Client: The target is a bacterial DUF370 domain-containing protein: MYLHLGQDTVVKLEDIVGIFDIENATISKHTKNYLAEAQRKGRVVNVSSEIPKSFCVCIQNGEVTVYVSQISSVTLKRRSGYIESIANI

The starting nanobody is: EVQLVESGGGLVQAGGSLRLFCAASGFTVGDYSMAWLRQAPGKRREWVALIFRVVLNSYAKSVKDRFTISRDNAKNTVSLQMNSLKPEDTAIYFCAKSDSRKGLSLDSWGQGTQVTVSS

The two are predicted to dock like this:
Amino acid sequence: MYLHLGQDTVVKLEDIVGIFDIENATISKHTKNYLAEAQRKGRVVNVSSEIPKSFCVCIQNGEVTVYVSQISSVTLKRRSGYIESIANI
Amino acid sequence: EVQLVESGGGLVQAGGSLRLFCAASGFTVGDYSMAWLRQAPGKRREWVALIFRVVLNSYAKSVKDRFTISRDNAKNTVSLQMNSLKPEDTAIYFCAKSDSRKGLSLDSWGQGTQVTVSS
């Protein structure tokens, strides 16, 4: 089961920790720590050269990867059937 | 009153480096997403680098791994470190502020600073 984040980028739904609006997200301390870790390790993936609207936090084999997408968080959540409970990790 | 003033532009040889600065007043840069855009002669204005309120950075494909956007909250500035400059980077560079209530909608920018890269 995969979610398309734009361009050639897909992720497994099971790897997704949260999907967030890049401008308006209220970010928990745990999510801030994931973002900082991903940036420090160079694991922030810009899906497109278009202006970003969302970011998706994934854990893959114990590693945090953050995907930055031009697709809105509302659209990504609707396509995935994603439920908000994971966004508070 | 919101104001953005870009500085640090100039003439530089290809392969060289330059650091641009954006001094902000009337708001706190850490509370908004901030951007660098550029406009080359005869071209549309294009985004170059973004730094989001949530501490993520994003770059246009043409400048990735060469440019670095950063924020200094103590000085209320945003900067753009530009390395390995190419003649194609010649442009007027603008600093811009987002309107956080409308998403990434750029609502204020400065007058720009000229960067000229000679071969």

Consultant: Every structure and effect discussed here comes from computational prediction rather than measurement.

Client: Numbering each chain sequentially, is Ser100Gly/Lys102Gly in the binder's CDR3 neutral for binding?

Consultant: Ser100 only grazes target Glu23 and Asn24, and Lys102 has no consistent partner. The pair is predicted to be beneficial and becomes the current lead. Binder Gly103 gains a backbone hydrogen bond to target Asp21, while binder Leu104 eases off Glu23. The glycines may let the loop settle differently, though neither can be credited alone.

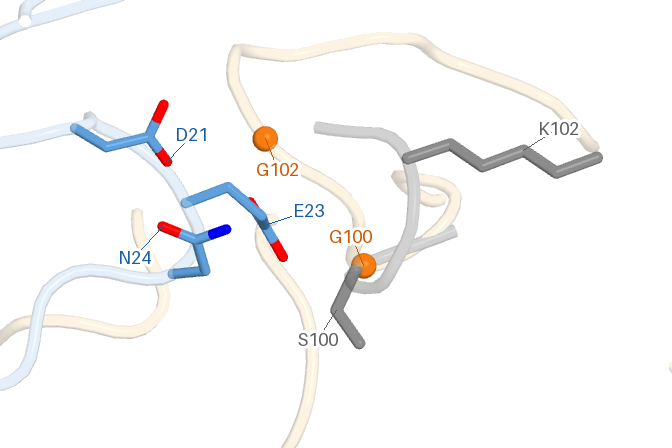
Ser100Gly/Lys102Gly, with old side chains in gray, new residues in orange, and target Asp21, Glu23 and Asn24 in blue. Each close-up shows one of several predicted models, with close polar atoms joined by dashes; the discussion ignores those that don't recur across predictions.

Client: So if I introduce Gly100Leu, does binding go down?

Consultant: Gly100 lightly touches target Glu23 and Asn24. Yes, predicted binding drops sharply. No reliable bound arrangement emerges, perhaps because leucine is too bulky for this part of the loop.

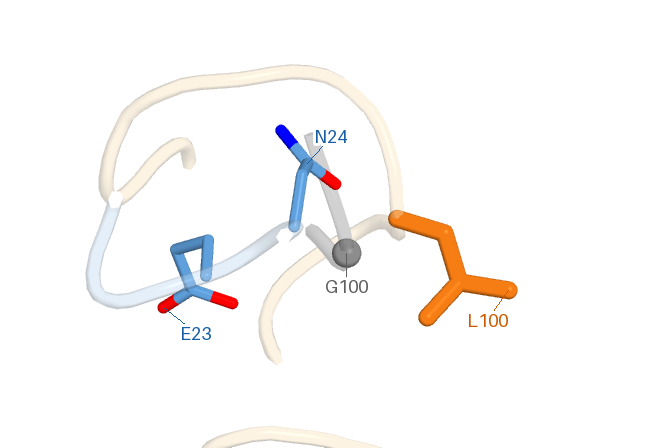
Gly100Leu beside target Glu23 and Asn24.

Client: What does Ser33His/Val54Met do to the strength of the complex?

Consultant: Ser33 in CDR1 hydrogen-bonds to target Glu23, and Val54 in CDR2 rests against target Ile27, Leu35 and Phe55. The mutant is predicted to weaken it greatly, and cannot be placed with confidence. Either larger side chain could crowd the interface.

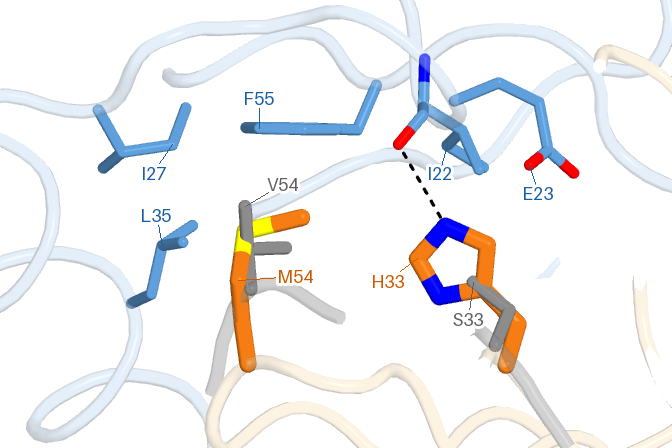
Ser33His/Val54Met with target Ile22, Glu23, Ile27, Leu35 and Phe55.

Client: Any binding penalty from Arg53His?

Consultant: Arg53 in CDR2 hydrogen-bonds to the target backbone at Glu23 and Ala25. Yes, a penalty is predicted. The mutant's placement is uncertain, but histidine probably lacks arginine's reach toward those backbone oxygens.

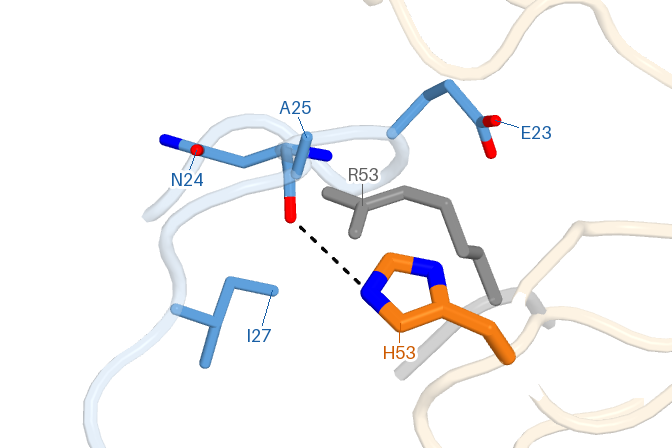
Arg53His near target Glu23, Asn24, Ala25 and Ile27.

Client: Is Gly103Pro a neutral change?

Consultant: Gly103 makes the CDR3 backbone hydrogen bond to target Asp21. Yes, it is predicted to be neutral, so the current lead keeps glycine. Proline trades that bond for packing against target Ile51, and binder Gly100 gains a backbone hydrogen bond to target Asn24. The gains and the loss plausibly cancel.

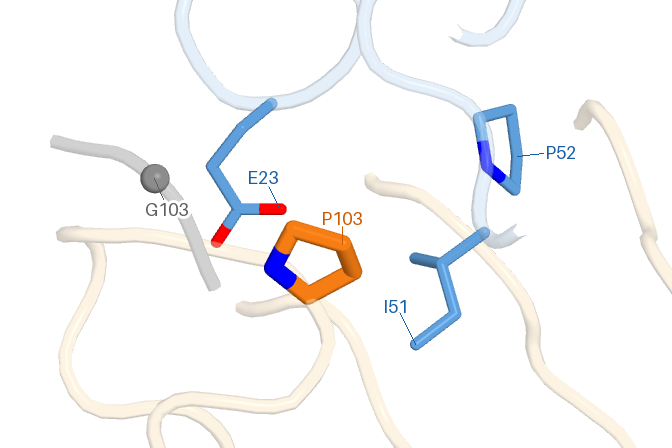
Gly103Pro with target Glu23, Ile51 and Pro52, the old binder overlaid on the new pose.

Client: If I introduce Tyr59Ala, does binding go down?

Consultant: Tyr59 in CDR2 hydrogen-bonds through its backbone to target Asn46. Yes, computed binding drops. Alanine keeps that bond, so the contacts don't explain the loss; the ring may support the nanobody's own structure.

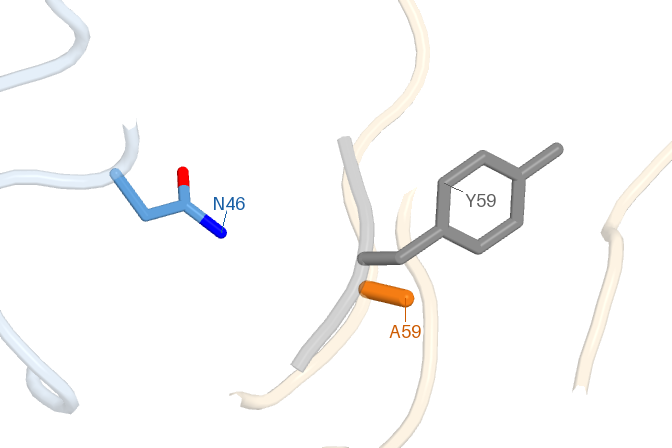
Tyr59Ala beside target Asn46.

Client: What does Val55Gly do to the strength of the complex?

Consultant: Val55 in CDR2 just brushes target Gln39. The edit strengthens the modelled complex and joins the current lead. Gly55 makes a backbone hydrogen bond to Gln39, possibly because glycine allows a turn that branched valine resists.

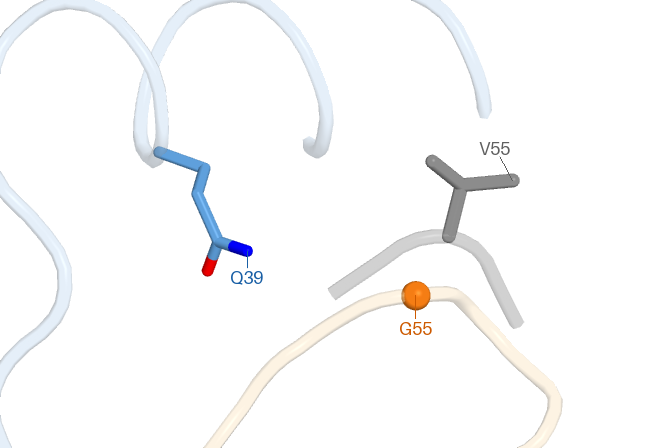
Val55Gly beside target Gln39.

Client: Any penalty from Ser58Tyr?

Consultant: Ser58 in CDR2 hydrogen-bonds to target Asn46. No penalty is predicted; it's a bonus, and the current lead takes it on. Tyrosine hydrogen-bonds to the backbone of target Ser49 and lies against Glu50, Ile51 and Pro52, while binder Leu56 adds packing with target Ile22 and Gln39. The extra coverage seems to outweigh losses elsewhere, including hydrogen bonds to target Asp21 and the Glu23 backbone.

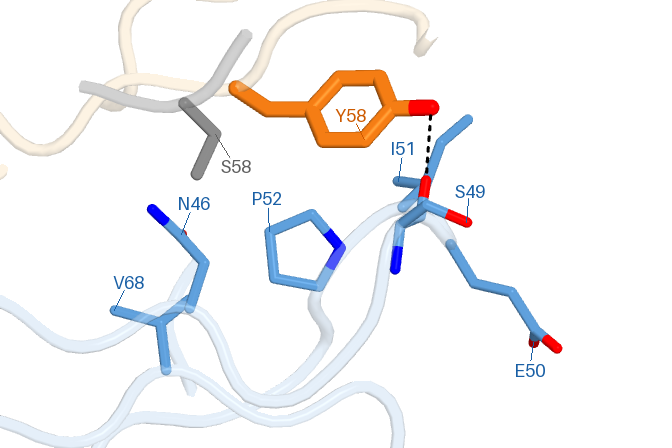
Ser58Tyr among target Asn46, Ser49, Glu50, Ile51, Pro52 and Val68.

Client: Is Leu104Gly neutral as far as binding goes?

Consultant: Leu104 in CDR3 has only glancing contact with target Glu23 and Ile51. No, it's predicted to be highly detrimental. Glycine keeps no lasting contact. So small a loss hardly explains the effect, but leucine may help hold the loop in this arrangement.

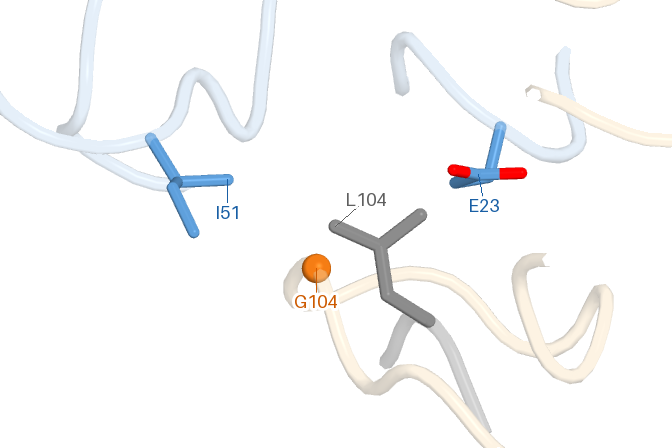
Leu104Gly near target Glu23 and Ile51.

Client: So if I introduce Ser98Phe/Leu106Ile, does binding go down?

Consultant: Both sit in CDR3, where Ser98 hydrogen-bonds to target Glu23 and Leu106 has no regular target partner. Yes, it drops in the prediction. Phe98 packs against Glu23 instead, and binder Asp99 now lies near that same negative charge. The lost bond and the repulsion may both hurt, though Leu106Ile could contribute.

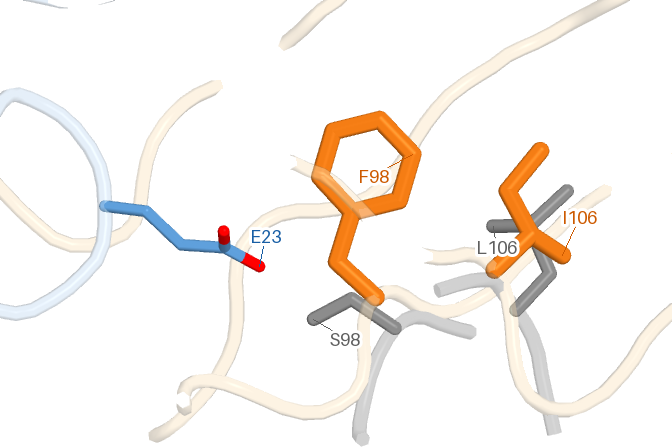
Ser98Phe/Leu106Ile with target Glu23.

Client: What does Ser98Gln do to the complex?

Consultant: This replaces the same serine bonded to target Glu23, and is predicted to weaken the complex severely. Glutamine still makes a hydrogen bond there, but binder Tyr58 leaves target Ile51 and picks up Asn46 and the Ser48 backbone. Accommodating the longer side chain may disturb packing elsewhere.

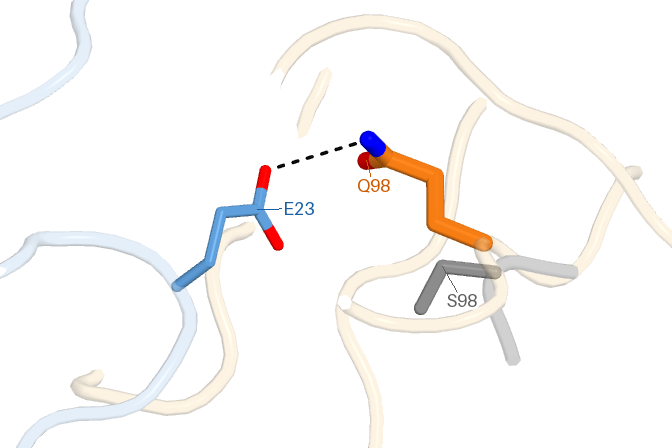
Ser98Gln beside target Glu23.

Client: Any binding penalty from Phe52Ile?

Consultant: Phe52 in CDR2 sits against target Ile22 and Pro52. Yes, a large one is predicted. Isoleucine keeps only Ile22, the binder shifts, and its Arg53 loses the hydrogen bond to target Ala25. Being hydrophobic is apparently not enough; the broad ring seems needed to span this patch.

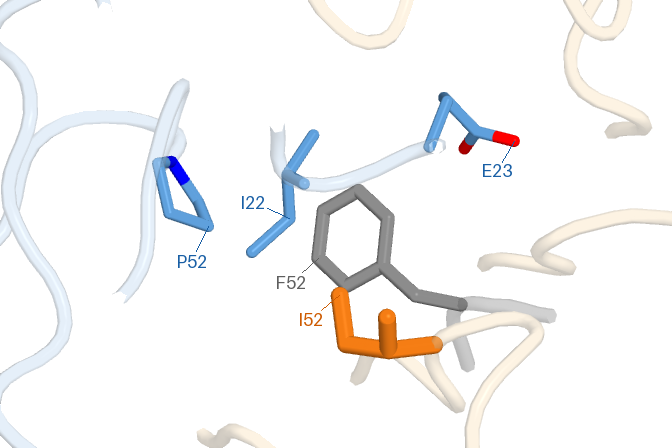
Phe52Ile with target Ile22, Glu23 and Pro52.

Client: Is Asp99Ala/Leu104Gly a neutral change?

Consultant: In CDR3, Asp99 has no persistent target contact, and Leu104 skims target Glu23 and Ile51. No, it's computed to be very detrimental. Ala99 gains no partner, binder Ser98 loses its bond to Glu23, and binder Tyr58 lets go of target Ser49 and Ile51. Leu104Gly was already costly alone, and removing the charge does not rescue it.

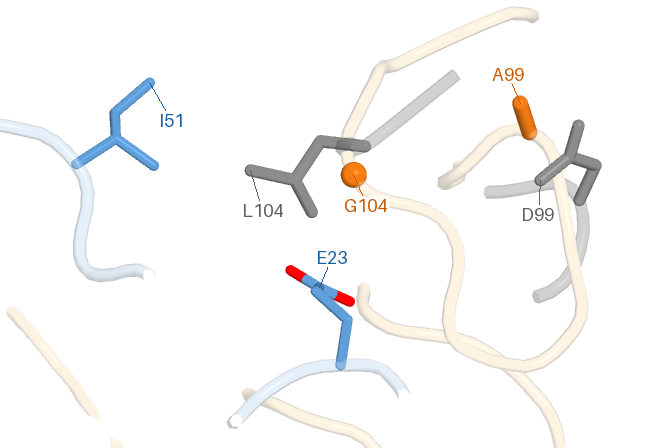
Asp99Ala/Leu104Gly near target Glu23 and Ile51.

Client: If I introduce Ser98Phe/Arg101Asp, does binding go down?

Consultant: Ser98 bonds to target Glu23, while its CDR3 neighbor Arg101 brushes Glu23 and Asn24. Yes, predicted binding falls steeply, leaving no dependable pose. Swapping a positive charge for a negative one near Glu23 could cause repulsion, but the edits can't be separated here.

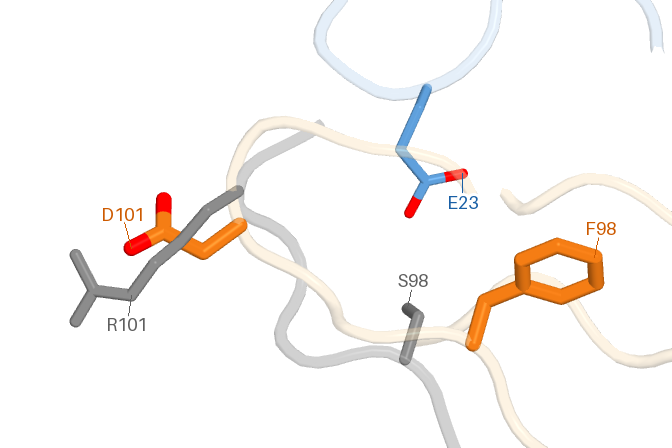
Ser98Phe/Arg101Asp with target Glu23.

Client: What does Leu56Asp do to the strength of the complex?

Consultant: Leu56 in CDR2 nestles among target Ile22, Leu35, Gln39, Val44 and Phe55. The edit greatly weakens the modelled complex. The binder shifts, Asp56 forms a salt bridge with target Lys32, and binder Gly55 loses its bond to Gln39. Burying a charge in that mostly nonpolar patch is probably too costly, and the salt bridge seems a poor substitute.

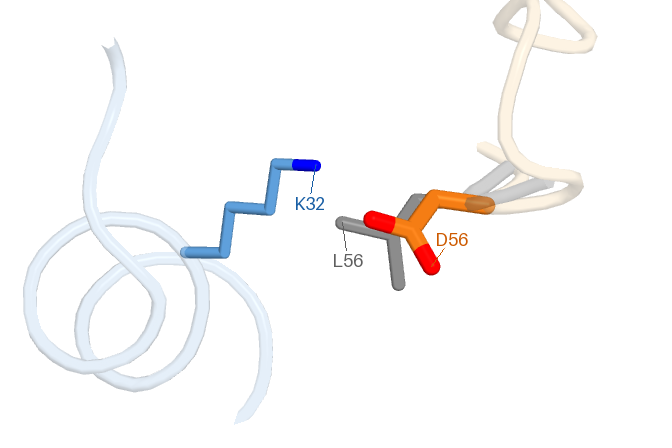
Leu56Asp with target Lys32, the old binder overlaid on the new pose.

Client: Any binding penalty from Ser98Phe/Leu104Gly?

Consultant: Again, Ser98 bonds to target Glu23, and Leu104 grazes Glu23 and Ile51. None is predicted; it's a bonus, and this becomes the current lead. The pose shifts, and Phe98 packs against target Ile22, Glu23 and Ile51, with Gly104 lightly touching Ile51, Pro52 and Lys53. Binder Ser33 and Trp47 gain hydrogen bonds to the target backbone at Ile22 and Ser49, respectively. Each edit appeared earlier only in poorer mutants, so they seem interdependent: removing leucine may open room for the ring.

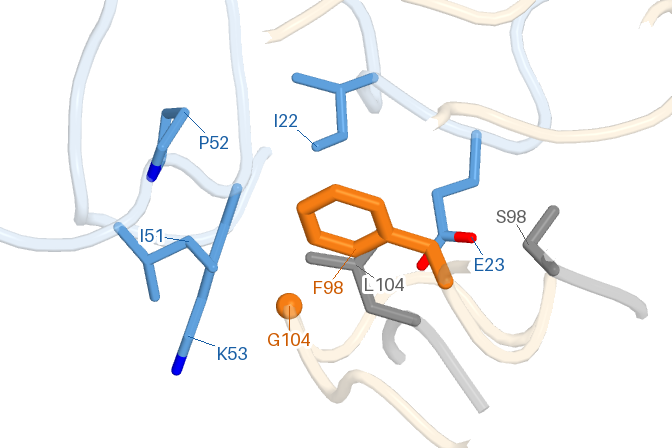
Ser98Phe/Leu104Gly among target Ile22, Glu23, Ile51, Pro52 and Lys53.

Client: Is Asp99Tyr/Gly104Glu neutral for binding?

Consultant: Asp99 now sits near the like charge of target Glu23, and Gly104 skims target Ile51, Pro52 and Lys53. No, it's predicted to be strongly detrimental, with no trustworthy placement. Glutamate may refill the space binder Phe98 needs, although the tyrosine could also be responsible.

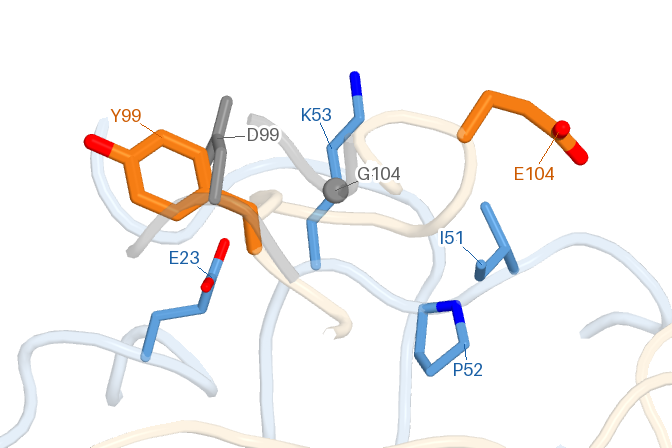
Asp99Tyr/Gly104Glu overlaid on the earlier design's pose, with target Glu23, Ile51, Pro52 and Lys53.

Client: So if I introduce Tyr58Trp, does binding go down?

Consultant: In the current lead, Tyr58 rests on target Asn46, Pro52 and Val68. Yes, it is expected to drop. Tryptophan hydrogen-bonds to the target backbone at Ser49 and Glu50 and covers Glu50, Ile51 and Pro52. However, the binder shifts, and its Ser33 and Trp47 lose their new bonds. The larger ring may gain local contacts at the expense of the overall fit.

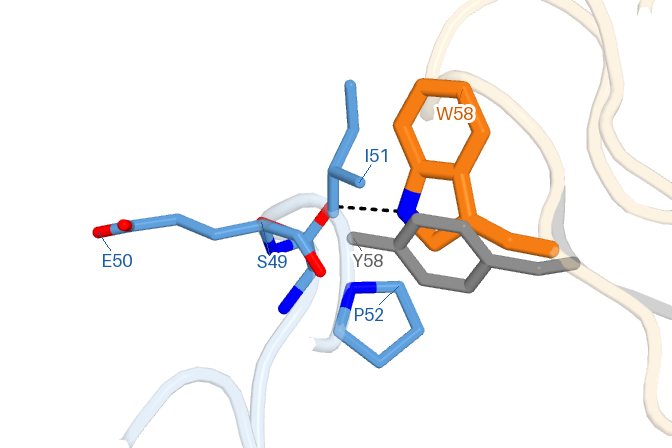
Tyr58Trp with target Ser49, Glu50, Ile51 and Pro52, the old binder overlaid on the new pose.

Client: Which design comes out best overall?

Consultant: The one carrying Val55Gly/Ser58Tyr/Ser98Phe/Ser100Gly/Lys102Gly/Leu104Gly. Its interface is modelled with confidence, and it is predicted to bind far better than the start: EVQLVESGGGLVQAGGSLRLFCAASGFTVGDYSMAWLRQAPGKRREWVALIFRVGLNYYAKSVKDRFTISRDNAKNTVSLQMNSLKPEDTAIYFCAKFDGRGGGSLDSWGQGTQVTVSS

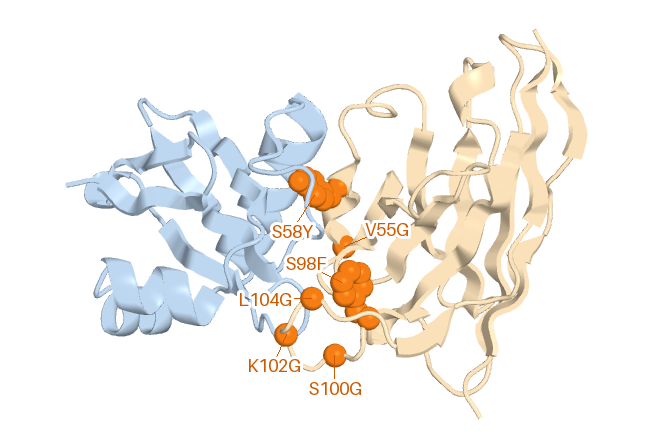
The final complex, with the target pale blue, the binder pale orange and side chains that differ from the start as orange spheres.

Client: What does this target want from a binder?

Consultant: The predictions favor aromatic rings over the target's nonpolar Ile22, Ile51, Pro52 and Val68, supplied by binder Trp47, Phe52, Tyr58 and Phe98. They favor Phe98 and Gly104 only as a pair. In CDR2, they support keeping Arg53, Tyr59 and a hydrophobic Leu56, with glycine at 55. Glycines also suit binder positions 100 and 102, whose backbones end up hydrogen-bonding to target Glu23.

They argue against bulk at binder position 100, a negative charge at 56, losing the ring at 52 or enlarging it at 58. More tentatively, since those edits came in pairs, they discourage larger residues at 33 and 54 and extra acidic residues in CDR3, which lies close to target Glu23.